# Varying an antibody Fv against glutaredoxin-S6

## The starting design

The starting design is an antibody Fv modelled against monothiol glutaredoxin-S6 from Arabidopsis thaliana. All structures and changes in binding described here are computed, and none has been checked by measurement.

Target: MESVRSLVEDKPVVIFSKSSCCMSHSIQTLISGFGAKMTVYELDQFSNGQEIEKALVQMGCKPSVPAVFIGQQFIGGANQVMTLQVKNQLAAMLRRAGAIWV

Starting design: VH: QVQLVESGGGVVRPGRSLRLSCAASGFTFSDYNMNWVRQAPGKGLEWVAYIHKIVGLIYYRDSVKGRFTISRDDSKNTLYLQMNSLRTEDTAVYYCARQGYRGEEGYILFTGMDVWGLGTTVTVSS VL: DIVMTQSPLSLSVTPGEPASISCRSSQSAVVNWGNNYFDWYLQKPGHSPQLLIYLGSNRASGVPDRFSGSGSGTEYTLKISRVEAEDVGVYYCMQRSPDSITFGQGTKLEIK

Modelled complex:
């Protein structure tokens, strides 16, 4: 919990991922296409990656990755991000978080 | 070679319409955000409209909102500006401009307007 | 709306000497977690504009090292370390926002 909060603080978009996660790559490609500034943490490359993953599960993320934060708000995983995109809400959320500019 | 070519300018009376086109070549048009920028005779640059490569992200300067419509047809590599209810203050050279980008650590960084056309002249006079 | 104020509006420079153009905006370009959303353009006489500097300090492709951009918040500066004859024209600053773009009024650079 504390580790997750510190990692998302002062960042407009944070994605927790693993190097082998295809769905995380798809979400990263989508968000990057907006020109959104994002930070990606590859948990399989972190010494405390298992602790962070456990905290994400406790927050309700299933599977544990991808886990997406926009404006320090937990959005959820791939399904939640895709739902926002289908509803044309993702761009506005990214803009409100200061993640995209013209 | 990377190129933008505007067309469709002309002389019209106030209240009339014109449609500008911008033909793109030498790059993958669908990868780029696009702008219209105008310049009245002897004046500075004025941004008119922006269209993102992702559908639905379109912005206008306030003075043209509701009168002008920016659009793109990626299959024809063409940017458009439909200008309705034209006013004398819309008289300008209209430039088509591409917003560049580069890849950065898993995201796309949009740069400035790195390619410009030669412009097409719109004159609105009574 | 953002108001952009360039100074000076006109500049006459001896070849080989430095030049400096400043741009002030009425609203911060939001730098808390990233980029300075400020670009600089040059329009040479009889030509379309060309990009010089993007995102505060990054030189566009093909732009000589003598051009540099700096600043943050509401104050930005374009410097030319040694002005050359090819540098004549009108320089525009530009601020991006989440949903709009604003140009400064321009600074005309001439050679003495």
């Amino acid at each position: 919990m504390e580790s997750v909060r510190s990692l998302v603080e002062d960042k407009p978009v944070v994605i927790f991922s693993k190097s082998s996660c295809c769905m995380s790559h798809s979400i990263q490609t989508l968000i990057s296409g907006f020109g959104a500034k994002m930070t990606v943490y590859e948990l399989d490359q972190f010494s405390n990656g298992q602790e962070i993953e456990k905290a994400l599960v406790q927050m309700g993320c299933k599977p544990s990755v991808p886990a997406v934060f926009i404006g320090q708000q937990f959005i959820g995983g791939a399904n939640q991000v895709m739902t926002l995109q289908v509803k044309n809400q993702l761009a506005a959320m990214l803009r409100r978080a200061g993640a995209i500019w013209v | 070679q990377v190129q933008l070519v505007e067309s469709g300018g002309g002389v019209v009376r106030p209240g009339r319409s014109l449609r500008l086109s911008c033909a793109a070549s030498g790059f993958t048009f669908s990868d780029y955000n696009m702008n219209w920028v105008r310049q009245a005779p002897g004046k500075g640059l004025e941004w008119v409209a922006y269209i993102h490569k992702i559908v639905g992200l379109i912005y206008y300067r306030d003075s043209v909102k509701g009168r002008f419509t920016i659009s793109r047809d990626d299959s024809k590599n063409t940017l458009y500006l439909q200008m309705n209810s034209l006013r004398t203050e819309d008289t300008a050279v209209y430039y088509c401009a591409r917003q560049g980008y580069r890849g950065e650590e898993g995201y796309i960084l949009f740069t400035g307007m790195d390619v410009w056309g030669l412009g097409t002249t719109v004159t609105v006079s009574s | 709306d953002i108001v952009m104020t360039q100074s000076p509006l006109s500049l006459s420079v001896t070849p080989g000497e430095p030049a400096s153009i400043s741009c002030r905006s009425s609203q911060s370009a939001v730098v808390n977690w990233g980029n300075n959303y400020f670009d600089w353009y040059l329009q040479k006489p009889g030509h379309s504009p060309q990009l010089l500097i993007y995102l505060g300090s990054n030189r566009a492709s093909g732009v000589p090292d003598r051009f540099s951009g700096s600043g943050s918040g509401t104050e930005y500066t374009l410097k030319i370390s040694r002005v050359e004859a090819e540098d004549v024209g009108v320089y525009y600053c530009m601020q991006r926002s989440p949903d709009s773009i604003t140009f400064g009024q321009g600074t005309k650079l001439e050679i003495k």

Antibody residues carry H: or L: for the heavy or light chain and are numbered sequentially along each chain. Residues without a prefix belong to the target.

CDR-H2 and CDR-H3 gather around the end of a target helix, S32 to F34, and the loop that follows it. The light chain holds the target's C-terminal tail: L:V30, L:Y37 and L:P98 lie against W101, while L:S97 forms a backbone-to-backbone hydrogen bond with V102. Nearby, L:W33 rests on the D10–P12 loop, and H:Y59 hydrogen-bonds to R95.

Each step mutates the working design, the best so far, and is compared with it.

## Step 1: L:Y37→F

L:Y37→F leaves predicted binding about the same. Either ring at this CDR-L1 position lies against W101, which suggests that the tyrosine hydroxyl adds little. The starting design remains the working design.

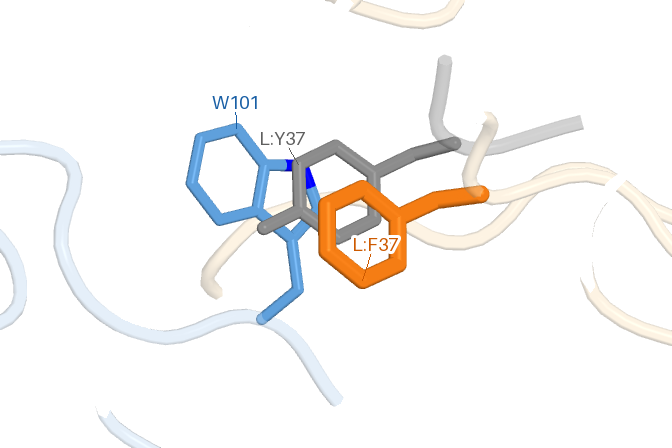
L:Y37→F beside W101, with the old side chain in gray, the new one in orange and the target in blue. Here and below, any dashes link polar atoms that lie close in one sampled model; the text follows the consensus of the predictions, so the two can differ.

## Step 2: H:H52→N/H:K53→S/H:G103→K/H:G106→N

With H:H52→N/H:K53→S/H:G103→K/H:G106→N, predicted binding is essentially unchanged. In CDR-H2, H:N52 lacks the histidine's hydrogen bond to the F34 backbone, and H:S53 loses the lysine's contact with G33. Meanwhile H:V55 meets G33 and F34, and H:N106 in CDR-H3 reaches V40. Gains and losses may cancel, and the set is not kept.

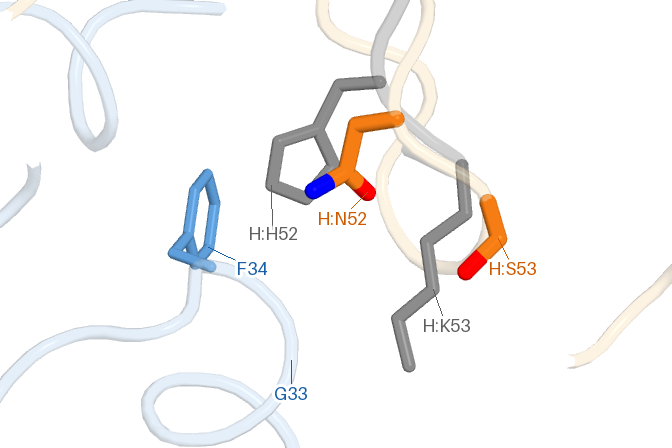
H:H52→N/H:K53→S with target residues G33 and F34.

## Step 3: L:W33→N

L:W33→N is predicted to diminish binding and is dropped. This CDR-L1 tryptophan spreads across D10, K11 and P12 and hydrogen-bonds to the G98 backbone, bridging two target loops. Asparagine is probably too small to do the same, although the variant cannot be placed reliably on the target.

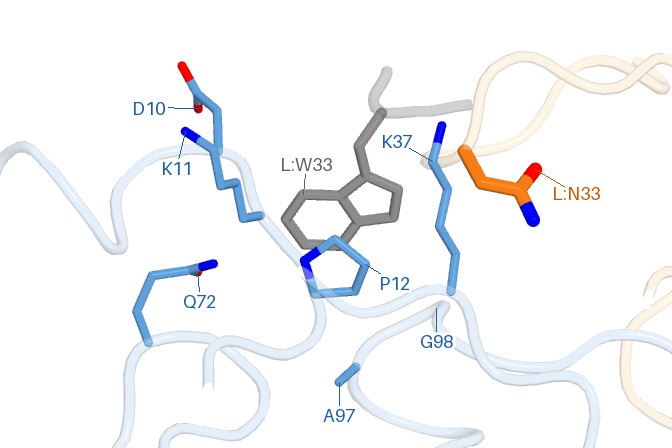
L:W33→N with target residues including D10, K11, P12 and G98.

## Step 4: H:H52→L/H:K53→S/H:L57→Y

Predicted binding is stronger with H:H52→L/H:K53→S/H:L57→Y. H:L52 gives up the histidine's hydrogen bond but touches V102 as well as F34. The larger H:Y57 keeps F34 and A91 and adds I100. H:S53 leaves G33, and H:V55 replaces H:I54 against the helix end. Broader nonpolar packing may explain the gain, though no single mutation can be credited. This becomes the working design.

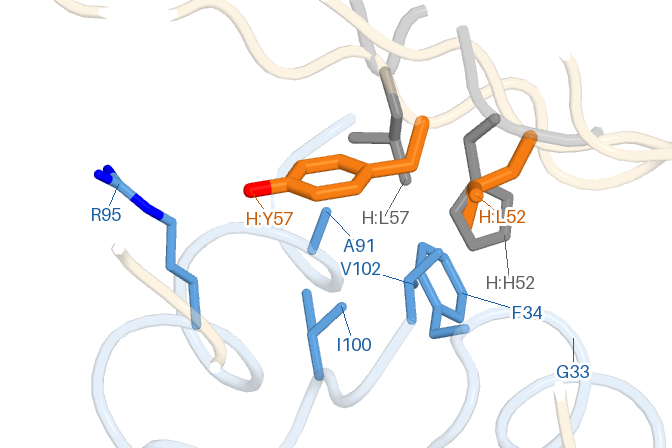
H:L57→Y/H:H52→L with target residues including F34, A91, I100 and V102.

## Step 5: H:I54→K/H:G103→K/H:G106→N/L:Y37→F

H:I54→K/H:G103→K/H:G106→N/L:Y37→F is predicted to boost binding, and the whole set is carried forward. Neither lysine holds a steady contact, H:N106 only grazes Q28, A36, M38 and V40, and L:F37 stays against W101. Elsewhere, L:W33 picks up A36 while L:R96 loosens from V102. These small shifts do not clearly explain the improvement.

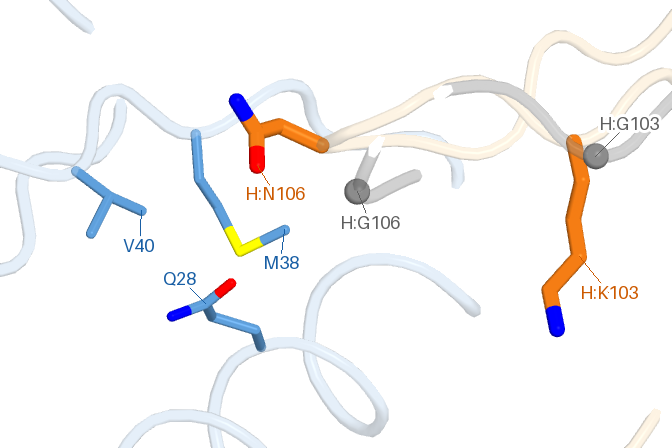
H:G106→N/H:G103→K with target residues Q28, M38 and V40.

## Step 6: L:V31→I/L:R96→W

After L:V31→I/L:R96→W, predicted binding is far weaker, so the pair is discarded. L:V31 only brushes W101 in the working design, as L:R96 in CDR-L3 does V102. The variant has no dependable modelled position, but there may be too little room beside the tail for bulkier side chains.

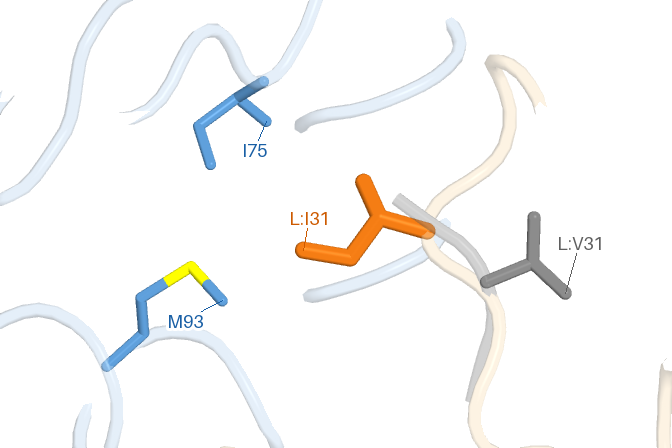
L:V31→I with target residues I75 and M93, the old binder laid onto the new pose.

## Step 7: H:L52→N/H:Y57→L

H:L52→N/H:Y57→L makes predicted binding stronger and gives the new working design. H:N52 trades packing against F34 and V102 for a hydrogen bond to the G33 backbone. H:L57 retains F34 and A91 but lacks the tyrosine's contacts with I100 and R95. H:K54 now meets G33, H:Y59 meets V102, and H:N106 settles against V40.

Helix ends expose backbone groups that an amide can satisfy, which may favor asparagine here. The same residue brings no net gain in step 2, so any benefit seems to depend on its surroundings.

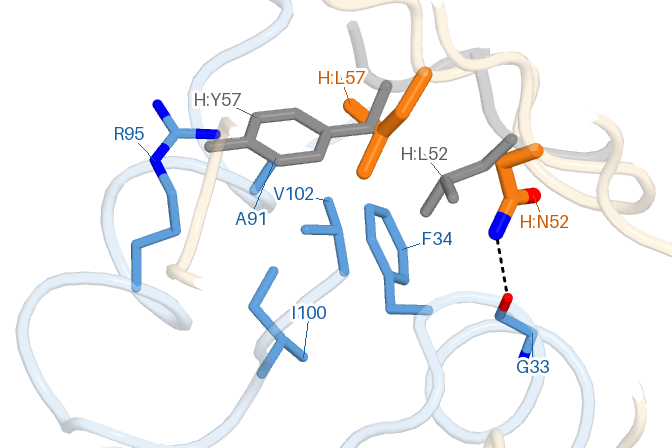
H:Y57→L/H:L52→N with target residues including G33, F34, A91 and V102.

## Step 8: H:Y107→G/L:W33→N

Predicted binding is weaker with H:Y107→G/L:W33→N. The CDR-H3 tyrosine lies against A36 and K37, whereas glycine only skims that region. L:N33 keeps K37 but loses D10–P12 and the bond to G98. New contacts from H:N106 to M38 and H:I108 to S32 apparently cannot replace the two rings, and the working design stands.

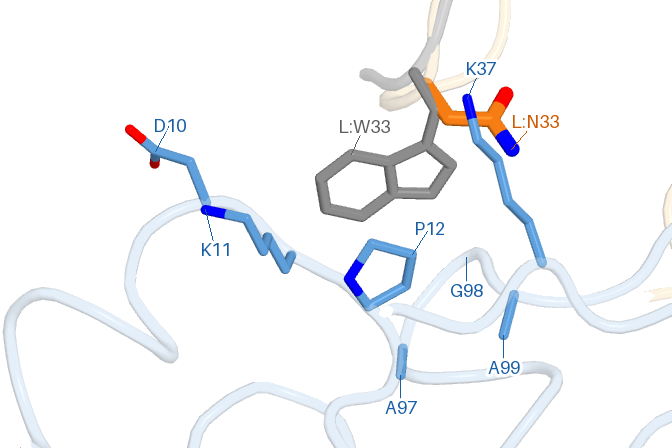
L:W33→N with target residues including D10, P12, K37 and G98.

## Step 9: H:V55→F/H:F110→N/L:W33→D

H:V55→F/H:F110→N/L:W33→D is predicted to diminish binding greatly and is set aside. No trustworthy arrangement emerges, so the causes are conjecture. Phenylalanine may crowd the valine's place on G33 and F34, H:N110 removes a ring that covers F34 and G35, and L:D33 could put a negative charge near D10.

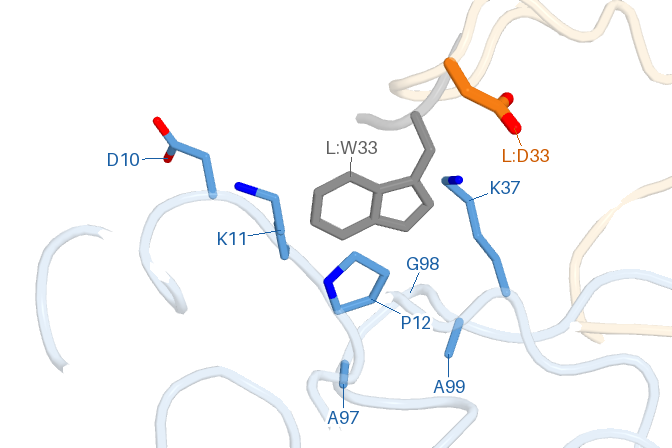
L:W33→D with target residues including D10, K11, P12 and K37.

## Step 10: H:N106→V/L:S28→F/L:W33→V/L:F37→M

With H:N106→V/L:S28→F/L:W33→V/L:F37→M, predicted binding is much weaker. L:V33 keeps none of the tryptophan's contacts, H:V106 loses V40, and L:F28 finds no steady partner. L:M37 still touches W101, and L:N32 takes over the bond to G98. A small hydrophobic residue seems a poor substitute for the broad indole, though the other mutations may share the blame. None is kept.

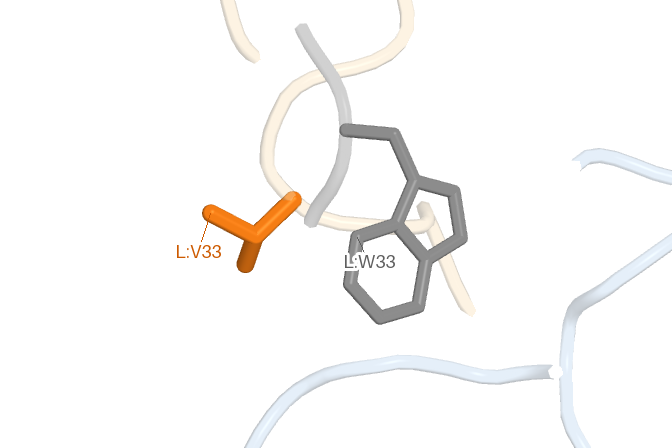
L:W33→V, the old binder laid onto the new pose, with no target residue close enough to draw.

## Step 11: H:V55→G/L:W33→N

H:V55→G/L:W33→N sharply diminishes predicted binding and is not adopted. Glycine removes the side chain that covers G33 and F34, while asparagine again replaces the ring on D10–P12. The new complex is too uncertain to read, but both chains plausibly lose a foothold at once.

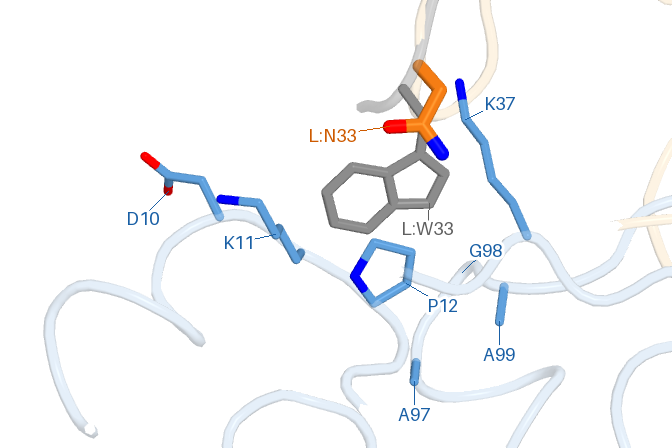
L:W33→N with target residues including D10–P12, K37 and G98.

## Step 12: H:Y107→G/L:W33→N/L:F37→Y

For H:Y107→G/L:W33→N/L:F37→Y, predicted binding is far weaker, and the working design is retained. As in step 8, H:G107 hardly reaches the target and L:N33 keeps only K37. A new salt bridge from H:E105 to K37 does not make up the loss.

Only L:F37→Y distinguishes this variant from step 8, yet the ring still meets W101 and the reverse swap is neutral in step 1. The loss of A91 and V40 contacts elsewhere may contribute to the larger drop.

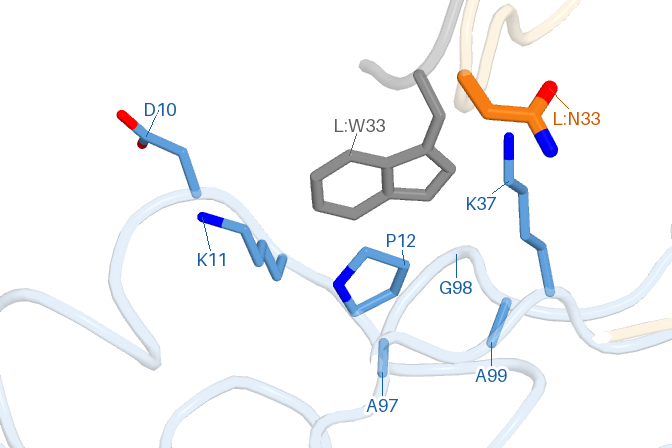
L:W33→N with target residues including K11, P12, K37 and G98.

## Step 13: L:N32→P

L:N32→P is predicted to boost binding slightly and joins the working design. Neither residue has a lasting contact with the target, so contacts do not explain the gain. Proline restricts the backbone and might steady CDR-L1 next to L:W33.

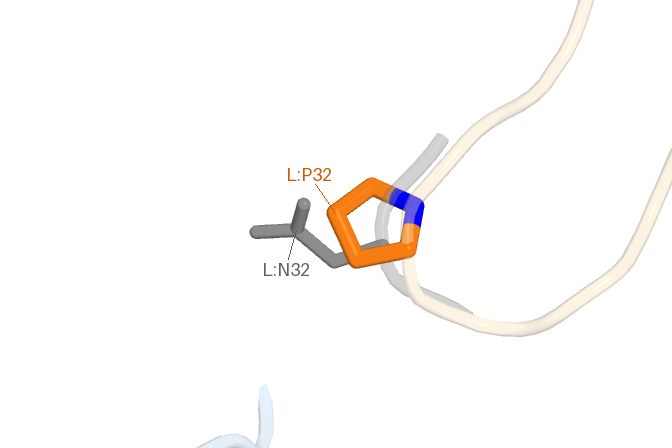
L:N32→P, with no target residue near enough to be shown.

## Step 14: L:W33→L/L:R96→L

Predicted binding becomes much weaker with L:W33→L/L:R96→L, which is rejected. In the working design, L:R96 lies against V102 and hydrogen-bonds to its backbone, much as L:W33 bonds to G98. Leucine side chains can form neither bond. That may be part of the cost, although the variant's placement is unresolved.

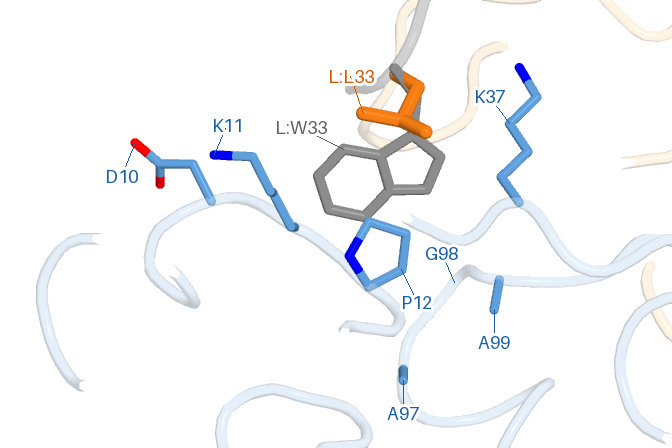
L:W33→L with target residues including D10–P12, K37 and G98.

## Step 15: L:W33→K/L:F37→L/L:S97→I

L:W33→K/L:F37→L/L:S97→I is predicted to diminish binding severely and is left behind. It removes the rings facing D10–P12 and W101, and puts a branched side chain where L:S97 pairs its backbone with V102. Lost packing and crowding are both possible, but there is no reliable model of the complex to tell them apart.

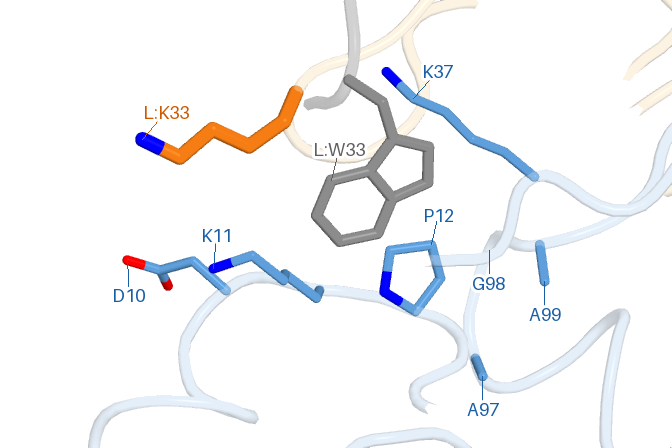
L:W33→K with target residues including D10, K11, P12 and K37.

## Step 16: H:V55→I/H:Y59→T

With H:V55→I/H:Y59→T, predicted binding is far weaker, and the working design stays. Threonine is probably too short to reproduce the tyrosine's hydrogen bond to R95 and contact with V102. Isoleucine may also fit less well than valine against G33 and F34. The variant's position is uncertain, and neither mutation is tested alone.

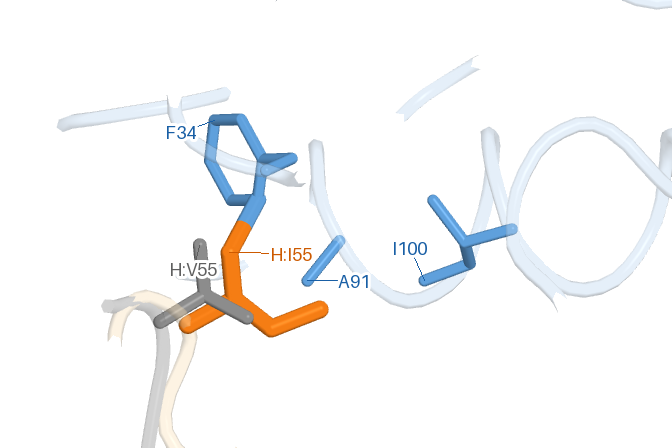
H:V55→I with target residues F34, A91 and I100, the old binder laid onto the new pose.

## The final design

The best design overall is the one from step 13, whose predicted binding is far stronger than that of the start. It carries H:H52→N/H:K53→S/H:I54→K/H:G103→K/H:G106→N/L:N32→P/L:Y37→F, and its interface is modelled with moderate confidence.

Final design: VH: QVQLVESGGGVVRPGRSLRLSCAASGFTFSDYNMNWVRQAPGKGLEWVAYINSKVGLIYYRDSVKGRFTISRDDSKNTLYLQMNSLRTEDTAVYYCARQGYRKEENYILFTGMDVWGLGTTVTVSS VL: DIVMTQSPLSLSVTPGEPASISCRSSQSAVVPWGNNFFDWYLQKPGHSPQLLIYLGSNRASGVPDRFSGSGSGTEYTLKISRVEAEDVGVYYCMQRSPDSITFGQGTKLEIK

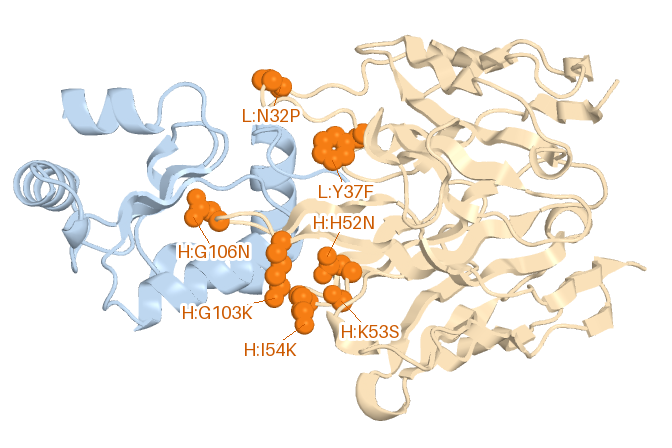
The whole final complex, with the target in pale blue, the binder in pale orange and side chains that differ from the start as orange spheres.

## What this target wants from a binder

The predictions favor tryptophan at L:33, where a broad ring covers D10–P12 and K37 and the residue bonds to the G98 backbone. Along the tail, they favor an aromatic ring at L:37 against W101, supported by L:V31 and L:P98. V102 takes backbone hydrogen bonds from L:R96 and L:S97 and packing from H:Y50, H:Y59 and L:I101, with H:Y59 also bonding to R95.

At the helix end, the favored combination is a small amide at H:52 for the G33 backbone, with nonpolar H:V55, H:L57 and H:F110 around F34. The ring of H:Y107 covers the following loop, and H:N106 reaches V40. Proline at L:32 adds a slight predicted benefit without a steady contact.

The main thing to avoid is replacing L:W33, since every variant lacking it has weaker predicted binding. The predictions also argue against extra bulk at L:31, L:96 or L:97, resizing H:V55, and removing the rings of H:Y59, H:Y107 or H:F110, though those cautions rest on mutations made in combination.